# Shaping a minibinder to a helical face of a DUF4180 protein

The binder covers a largely helical face of a DUF4180 domain-containing protein from the Bacteroidota/Chlorobiota group. On this surface, aromatic and aliphatic side chains lie alongside charged ones. The binder, a 90-residue miniprotein, meets it with its first and second helices.

Target sequence: MDVSVTIERKEQYLRVIVSGENTLTNVLAYMDEIYKACLTQNVNHVLIEERLTGPNLDTFDVFEVVIKNFGRARTLGLRIAYVDLNADHSKRGLKFAENLAHIRGVNVAVFTDTETANPWLLQDLPGCAA

Starting binder sequence: MSEEEERERQEEEADERMYEIVKRFRKIFERFKEKQEENGDKRAERKIDELEDQFEKYALQFMAADEDKQEDVEKKLLKMIKKFLKLADQ

In silico complex, binder last:
């Protein structure tokens, strides 16, 4: 796997930090690691902080990522806050991916900073003050 | 067959059809981008953006649509493919 994935267990969610090259292969690989961790730790709230280098995945790769992953996200009942921390990336592809995922029943929202993502992720959990 | 099983079957069929359409669009996008890089044409960036917008719009409509409406959306996508093939070959 040519991508670095660090998974931190927080009290009620997983914080996932991803670095490496922005390729279809690397994105599919790190998502496999996330699903494994959610299953083994019995956690369904995920904050993804993506710090991948290189240009955005193109529209067609985005389509493939969503199509290959929505089933597991839906089956596990995941709530996913996805944060793209590469300032050079356009937000347009993120919106397409979010819309596709919603059509397939995935509880995901896309963000460009952790400060807005975190309260959205946690708003449905007990004892959360945001 | 339960309602959930029927929905999943329809999703799988739509995904397979859309995946084939995606492969056709990818080839056309690559050819069109190569030609625009050769010409250095700034209007090409707007055309590429417009094509991506239209593809995204119809892909979402296709994925959300009932089976009978998927064919209409697919026809629009295929017309776009033909139009862009002509532009790429000029």
């Amino acid at each position: 796997m040519d991508v670095s994935v660090t998974i931190e267990r927080k009290e009620q969610y997983l914080r996932v930090i991803v670095s490496g090259e922005n390729t279809l292969t690397n994105v599919l690989a790190y998502m496999d690691e996330i699903y494994k961790a959610c299953l083994t730790q019995n956690v369904n709230h995920v904050l993804i902080e993506e710090r991948l280098t290189g240009p955005n995945l193109d529209t067609f790769d985005v389509f493939e990522v969503v199509i290959k992953n929505f089933g597991r996200a839906r089956t596990l009942g995941l709530r996913i806050a996805y944060v793209d921390l590469n300032a050079d990336h356009s937000k347009r592809g993120l919106k397409f991916a979010e819309n596709l995922a919603h059509i397939r029943g995935v509880n995901v929202a896309v963000f460009t900073d952790t400060e807005t993502a975190n309260p959205w992720l946690l708003q449905d959990l007990p004892g959360c003050a945001a | 067959m339960s309602e959930e099983e029927e929905r999943e079957r329809q999703e799988e069929e739509a995904d397979e059809r859309m995946y084939e359409i995606v492969k056709r669009f990818r080839k056309i996008f690559e050819r069109f981008k190569e030609k625009q890089e050769e010409n250095g044409d700034k209007r090409a960036e707007r055309k590429i953006d417009e094509l991506e917008d239209q593809f995204e719009k119809y892909a979402l409509q296709f994925m959300a649509a009932d089976e009978d409406k998927q064919e209409d959306v697919e026809k629009k996508l295929l017309k776009m493919i033909k139009k862009f093939l002509k532009l790429a070959d000029q």

All structures and binding changes here are computed predictions, not laboratory observations. Each candidate mutates the best design so far and is compared with it.

## The charged rim and the target's aromatic rings

Binding is evaluated for E11F, which is predicted to neither help nor hurt. On the first helix, the binder's Glu11 forms a salt bridge with target Arg74 and rests against target Arg104. Phenylalanine lies against both arginines, while the binder's Glu8 takes up the bridge to Arg74, which may compensate. Elsewhere, binder Arg26 loses its bridge to target Asp58. The starting design stays.

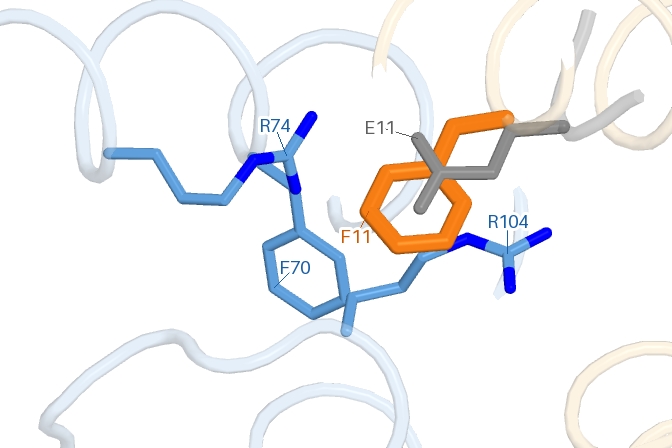
E11F near target Phe70, Arg74 and Arg104, with the old side chain gray, the new one orange and the target's residues blue. Only one of the repeated predictions is pictured each time, with dashes for its possible hydrogen bonds; the text follows the consensus of the predictions, so the two can differ.

The F55V variant, modelled in complex with the target, is seemingly a weaker binder. From the second helix, the binder's Phe55 packs against target Thr59 and Phe60, whereas valine only grazes Phe60. The shorter side chain probably leaves a gap, so phenylalanine is retained.

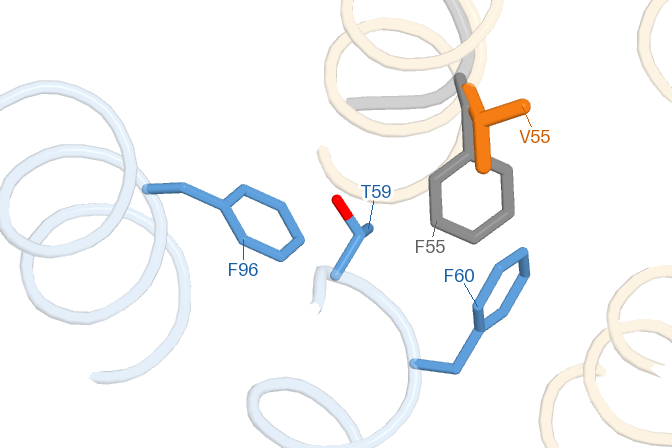
F55V with target Thr59, Phe60 and Phe96.

With E52S, predicted affinity is about the same as that of the best design so far. The binder's Glu52, on the second helix, pairs with target Arg92; serine merely brushes that arginine and target Thr59. Neighbouring binder Asp53 also pairs with Arg92, perhaps making Glu52 dispensable. The mutation is not kept.

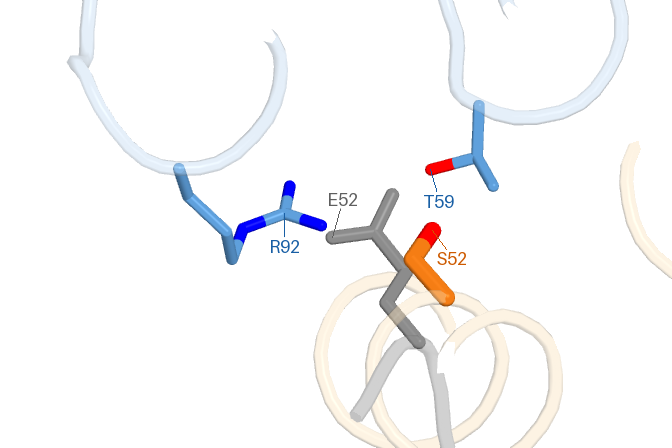
E52S beside target Thr59 and Arg92.

## The middle of the first helix

The next candidate, V22L, is predicted to leave binding much as it is. The binder's Val22 touches target Phe60 and Phe63, but leucine touches only Phe60. A larger hydrophobic side chain need not cover more of the target, and valine stays.

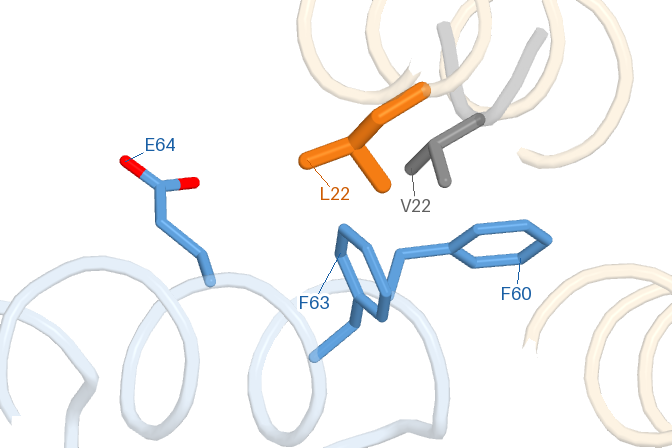
V22L among target Phe60, Phe63 and Glu64.

Modelled with the target, the M18L variant seems no different as a binder. Leucine sits against target Phe63 just as the binder's Met18 does, suggesting that either nonpolar side chain suits the ring. Meanwhile, binder Met63 shifts from target Phe63 to target Ile67. The starting design remains in place.

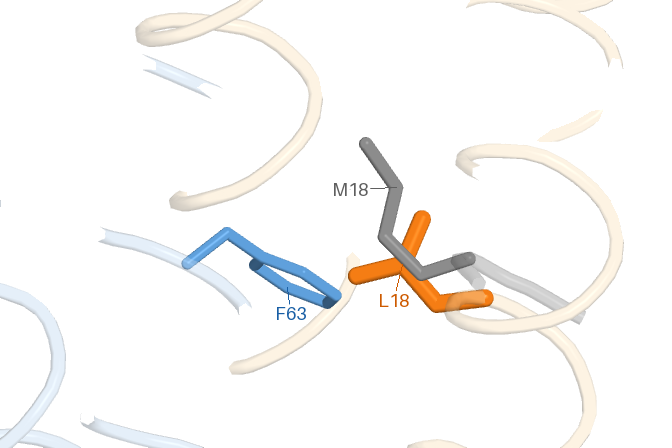
M18L next to target Phe63.

For K23Q, predicted affinity is higher than that of the best design so far. The binder's Lys23 has no stable contact with the target, and glutamine only skims target Glu64. Nearby, binder Arg26 gives up its salt bridge to target Asp58 and gains a hydrogen bond to the backbone of target Phe60. These small shifts do not clearly explain the gain. K23Q is carried forward.

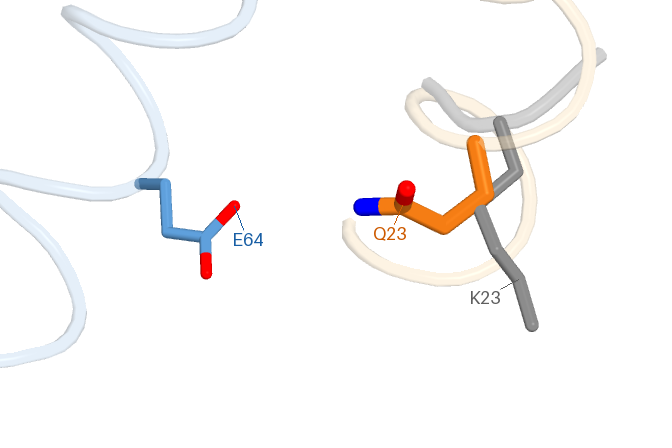
K23Q near target Glu64.

## Where the two helices flank target Phe63

Binding is evaluated for L60I, which has no appreciable predicted effect. The binder's Leu60, on the second helix, nestles against target Phe96, Asn99, Leu100 and Ile103. Isoleucine, branched closer to the backbone, reaches only Phe96 and Asn99. Binder Met63 picks up Leu100, possibly offsetting the loss. Leucine stays.

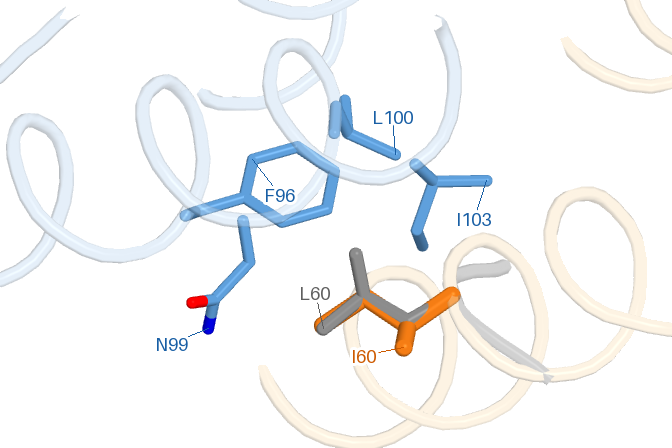
L60I facing target Phe96, Asn99, Leu100 and Ile103.

The Y19L variant is seemingly a stronger binder in the modelled complex. On the first helix, the binder's Tyr19 lies against target Glu64, while leucine also reaches target Ile67 and Lys68. Elsewhere, binder Ala59 meets target Phe63, and binder Glu11 gains packing with target Phe70 and a salt bridge to target Arg104, although binder Arg26 loses its backbone hydrogen bond. Removing the bulky ring may let the helices settle more snugly. Y19L joins K23Q in the best design so far.

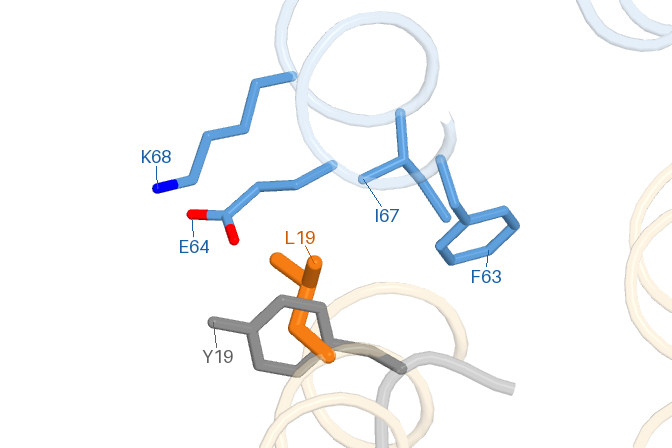
Y19L with target Phe63, Glu64, Ile67 and Lys68.

Against that design, the predicted affinity of A59N is lower. The binder's Ala59, on the second helix, touches target Phe63 and Phe96. Asparagine does too, but binder Leu19 loses target Ile67 and binder Phe55 loses target Phe63. A larger, polar group between these rings plausibly disrupts the surrounding fit, so alanine is retained.

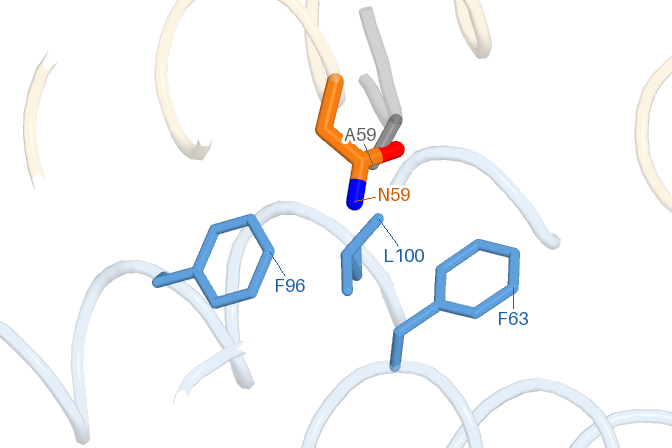
A59N among target Phe63, Phe96 and Leu100.

The candidate E11K is predicted to neither strengthen nor weaken binding. The binder's Glu11 now touches target Phe70 and bridges to target Arg74 and Arg104; lysine makes no lasting contact. Together with E11F, this suggests that these salt bridges add little, perhaps because water competes for charges at the rim. Glutamate stays.

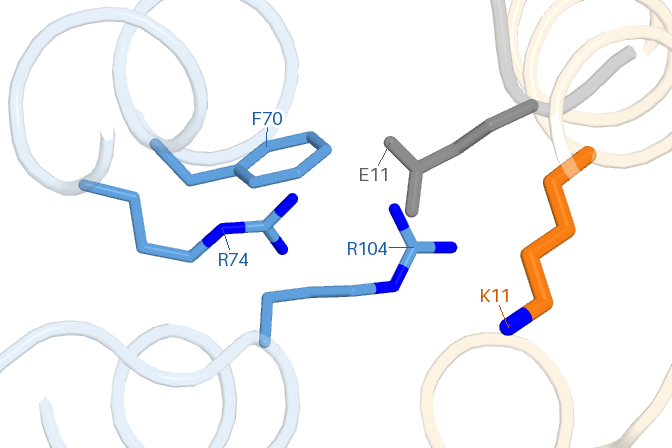
E11K near target Phe70, Arg74 and Arg104.

## The patch around target Phe96

The variant combining A59L and L60F, modelled with the target, appears to bind more weakly. Leucine at binder position 59 keeps alanine's contact with target Phe63 but loses target Phe96. Phenylalanine at 60 touches the same residues as the leucine it replaces. Binder Phe55 again loses target Phe63, and binder Arg26 trades target Glu64 for Asp58. Crowding at 59 would fit both this result and A59N, but the two mutations cannot be separated here. Neither is kept.

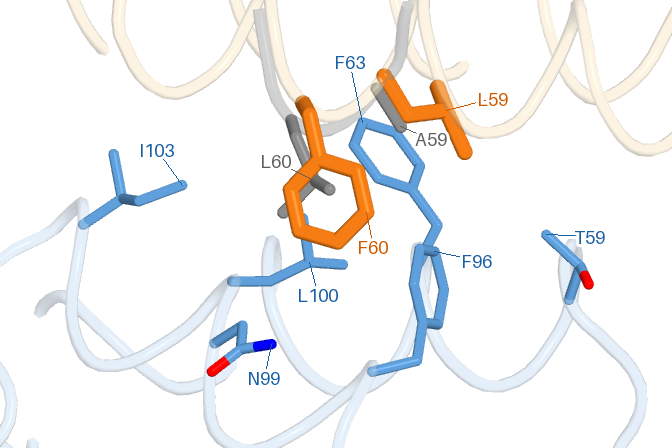
A59L and L60F with target Thr59, Phe63, Phe96, Asn99, Leu100 and Ile103.

For L60K, computed affinity is level with that of the best design so far. Lysine retains the binder's contacts with target Phe96 and Leu100 but drops Asn99 and Ile103. Its hydrocarbon stem can presumably stand in for part of leucine while its charged tip stays in water. Leu60 remains.

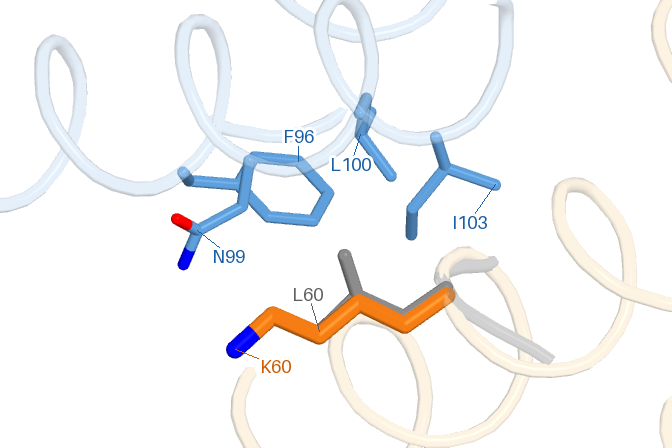
L60K facing target Phe96, Asn99, Leu100 and Ile103.

## Along the first helix, from target Phe70 to Asp58

Binding is evaluated for D15F together with V22S, a pair predicted to help. The binder's Asp15 touches target Ile67 and bridges to target Arg104; phenylalanine gives up the bridge and packs against both Ile67 and target Phe70. Serine at 22 keeps valine's contact with target Phe63 but loses Phe60.

The neighbours adjust too. Binder Met63 reaches target Phe70, while binder Glu11 leaves it and target Arg74. Binder Glu52 packs against target Arg92, and binder Arg26 switches from target Glu64 to Asp58. Better cover of the nonpolar Ile67 and Phe70 is a plausible cause, though neither mutation is tested alone. Both are carried forward.

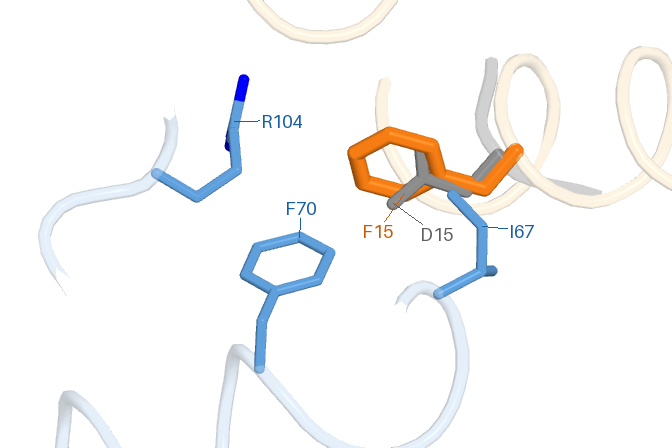
D15F with target Ile67, Phe70 and Arg104.

In the modelled complex, the variant with E11K and R26K seems no different as a binder. Lysine at binder position 11 forfeits glutamate's remaining bridge to target Arg104. At 26, lysine reproduces arginine's bridges to target Asp58 and Asp61 and its packing on target Phe60, suggesting that either long, positive side chain serves. Binder Glu52 also loses its packing on target Thr59 and Arg92. The pair is not adopted.

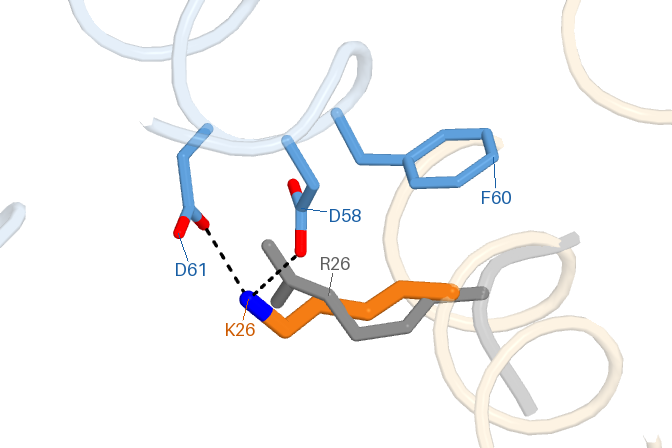
R26K beside target Asp58, Phe60 and Asp61.

## Polar contacts on both helices

With E56W, predicted affinity falls below that of the best design so far. On the second helix, the binder's Glu56 hydrogen-bonds to target Thr59, packs against it and target Phe96, and bridges to target Arg92. Tryptophan preserves the hydrogen bond and packing but can only lie against the arginine. Binder Glu52 also loses its packing on Arg92, and binder Leu60 loses Phe96. The lost charge, the added bulk or both may be responsible. Glutamate stays.

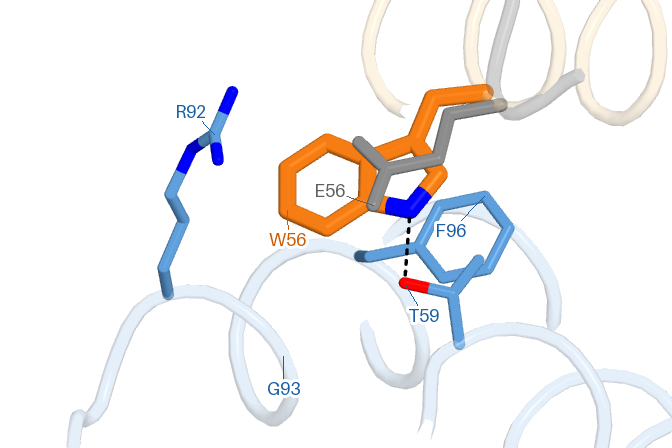
E56W among target Thr59, Arg92, Gly93 and Phe96.

The candidate L19Q is predicted to neither help nor hurt binding. In the current design, binder Leu19 touches target Phe63, Glu64 and Ile67. Glutamine loses Phe63, keeps the others and hydrogen-bonds to Glu64. The earlier advantage over tyrosine may therefore reflect size and shape more than hydrophobicity. Leucine is retained.

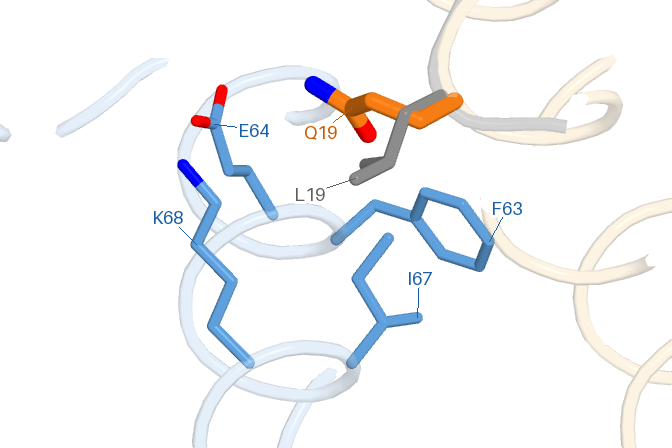
L19Q with target Phe63, Glu64, Ile67 and Lys68.

The variant carrying E52K and L60E, modelled with the target, seemingly binds about as well as the best design so far. Where binder Glu52 packs against target Thr59 and Arg92, lysine puts a like charge near the arginine. Glutamate at binder position 60 leaves target Phe96, keeps Leu100 and Ile103, and hydrogen-bonds to Asn99. Opposing effects could cancel, but the result agrees with earlier tolerance at both positions. Neither mutation is kept.

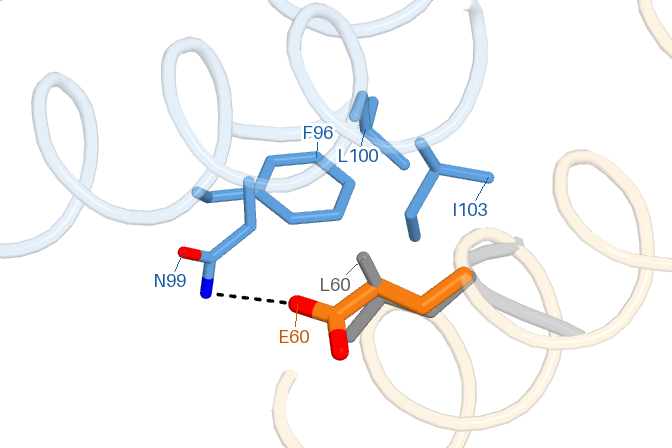
L60E facing target Phe96, Asn99, Leu100 and Ile103.

## What this target wants from a binder

The best design overall carries D15F, Y19L, V22S and K23Q, all on the first helix. It is predicted to bind far better than the starting design, and its interface is modelled with confidence.

Final binder sequence: MSEEEERERQEEEAFERMLEISQRFRKIFERFKEKQEENGDKRAERKIDELEDQFEKYALQFMAADEDKQEDVEKKLLKMIKKFLKLADQ

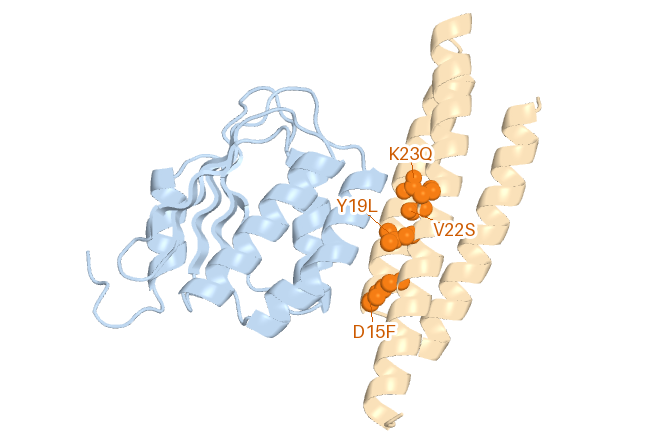
The final complex, with the target pale blue, the binder pale orange and the side chains that differ from the start as orange spheres.

The predictions favor well-fitted cover of the target's nonpolar surface. On the binder's second helix, that means a large side chain such as Phe55 against target Thr59, Phe60 and Phe63, a small Ala59 against target Phe63 and Phe96, and Glu56 beside target Thr59 and Arg92. Binder Phe25, Phe29 and Met63 also pack against the target, although no candidate tests them.

On the first helix, the predictions favor Phe15 over target Ile67 and Phe70, with the caveat that it arrives together with Ser22. Methionine or leucine suits position 18, and leucine or glutamine suits 19. Glutamine is preferred to lysine at 23, for unclear reasons, and arginine or lysine at 26 complements target Asp58 and Asp61. Binder positions 11, 52 and 60 appear permissive.

The changes to avoid, according to the predictions, are shrinking binder Phe55 to valine, replacing Glu56 with tryptophan, and enlarging Ala59, whether to asparagine or to leucine alongside phenylalanine at 60.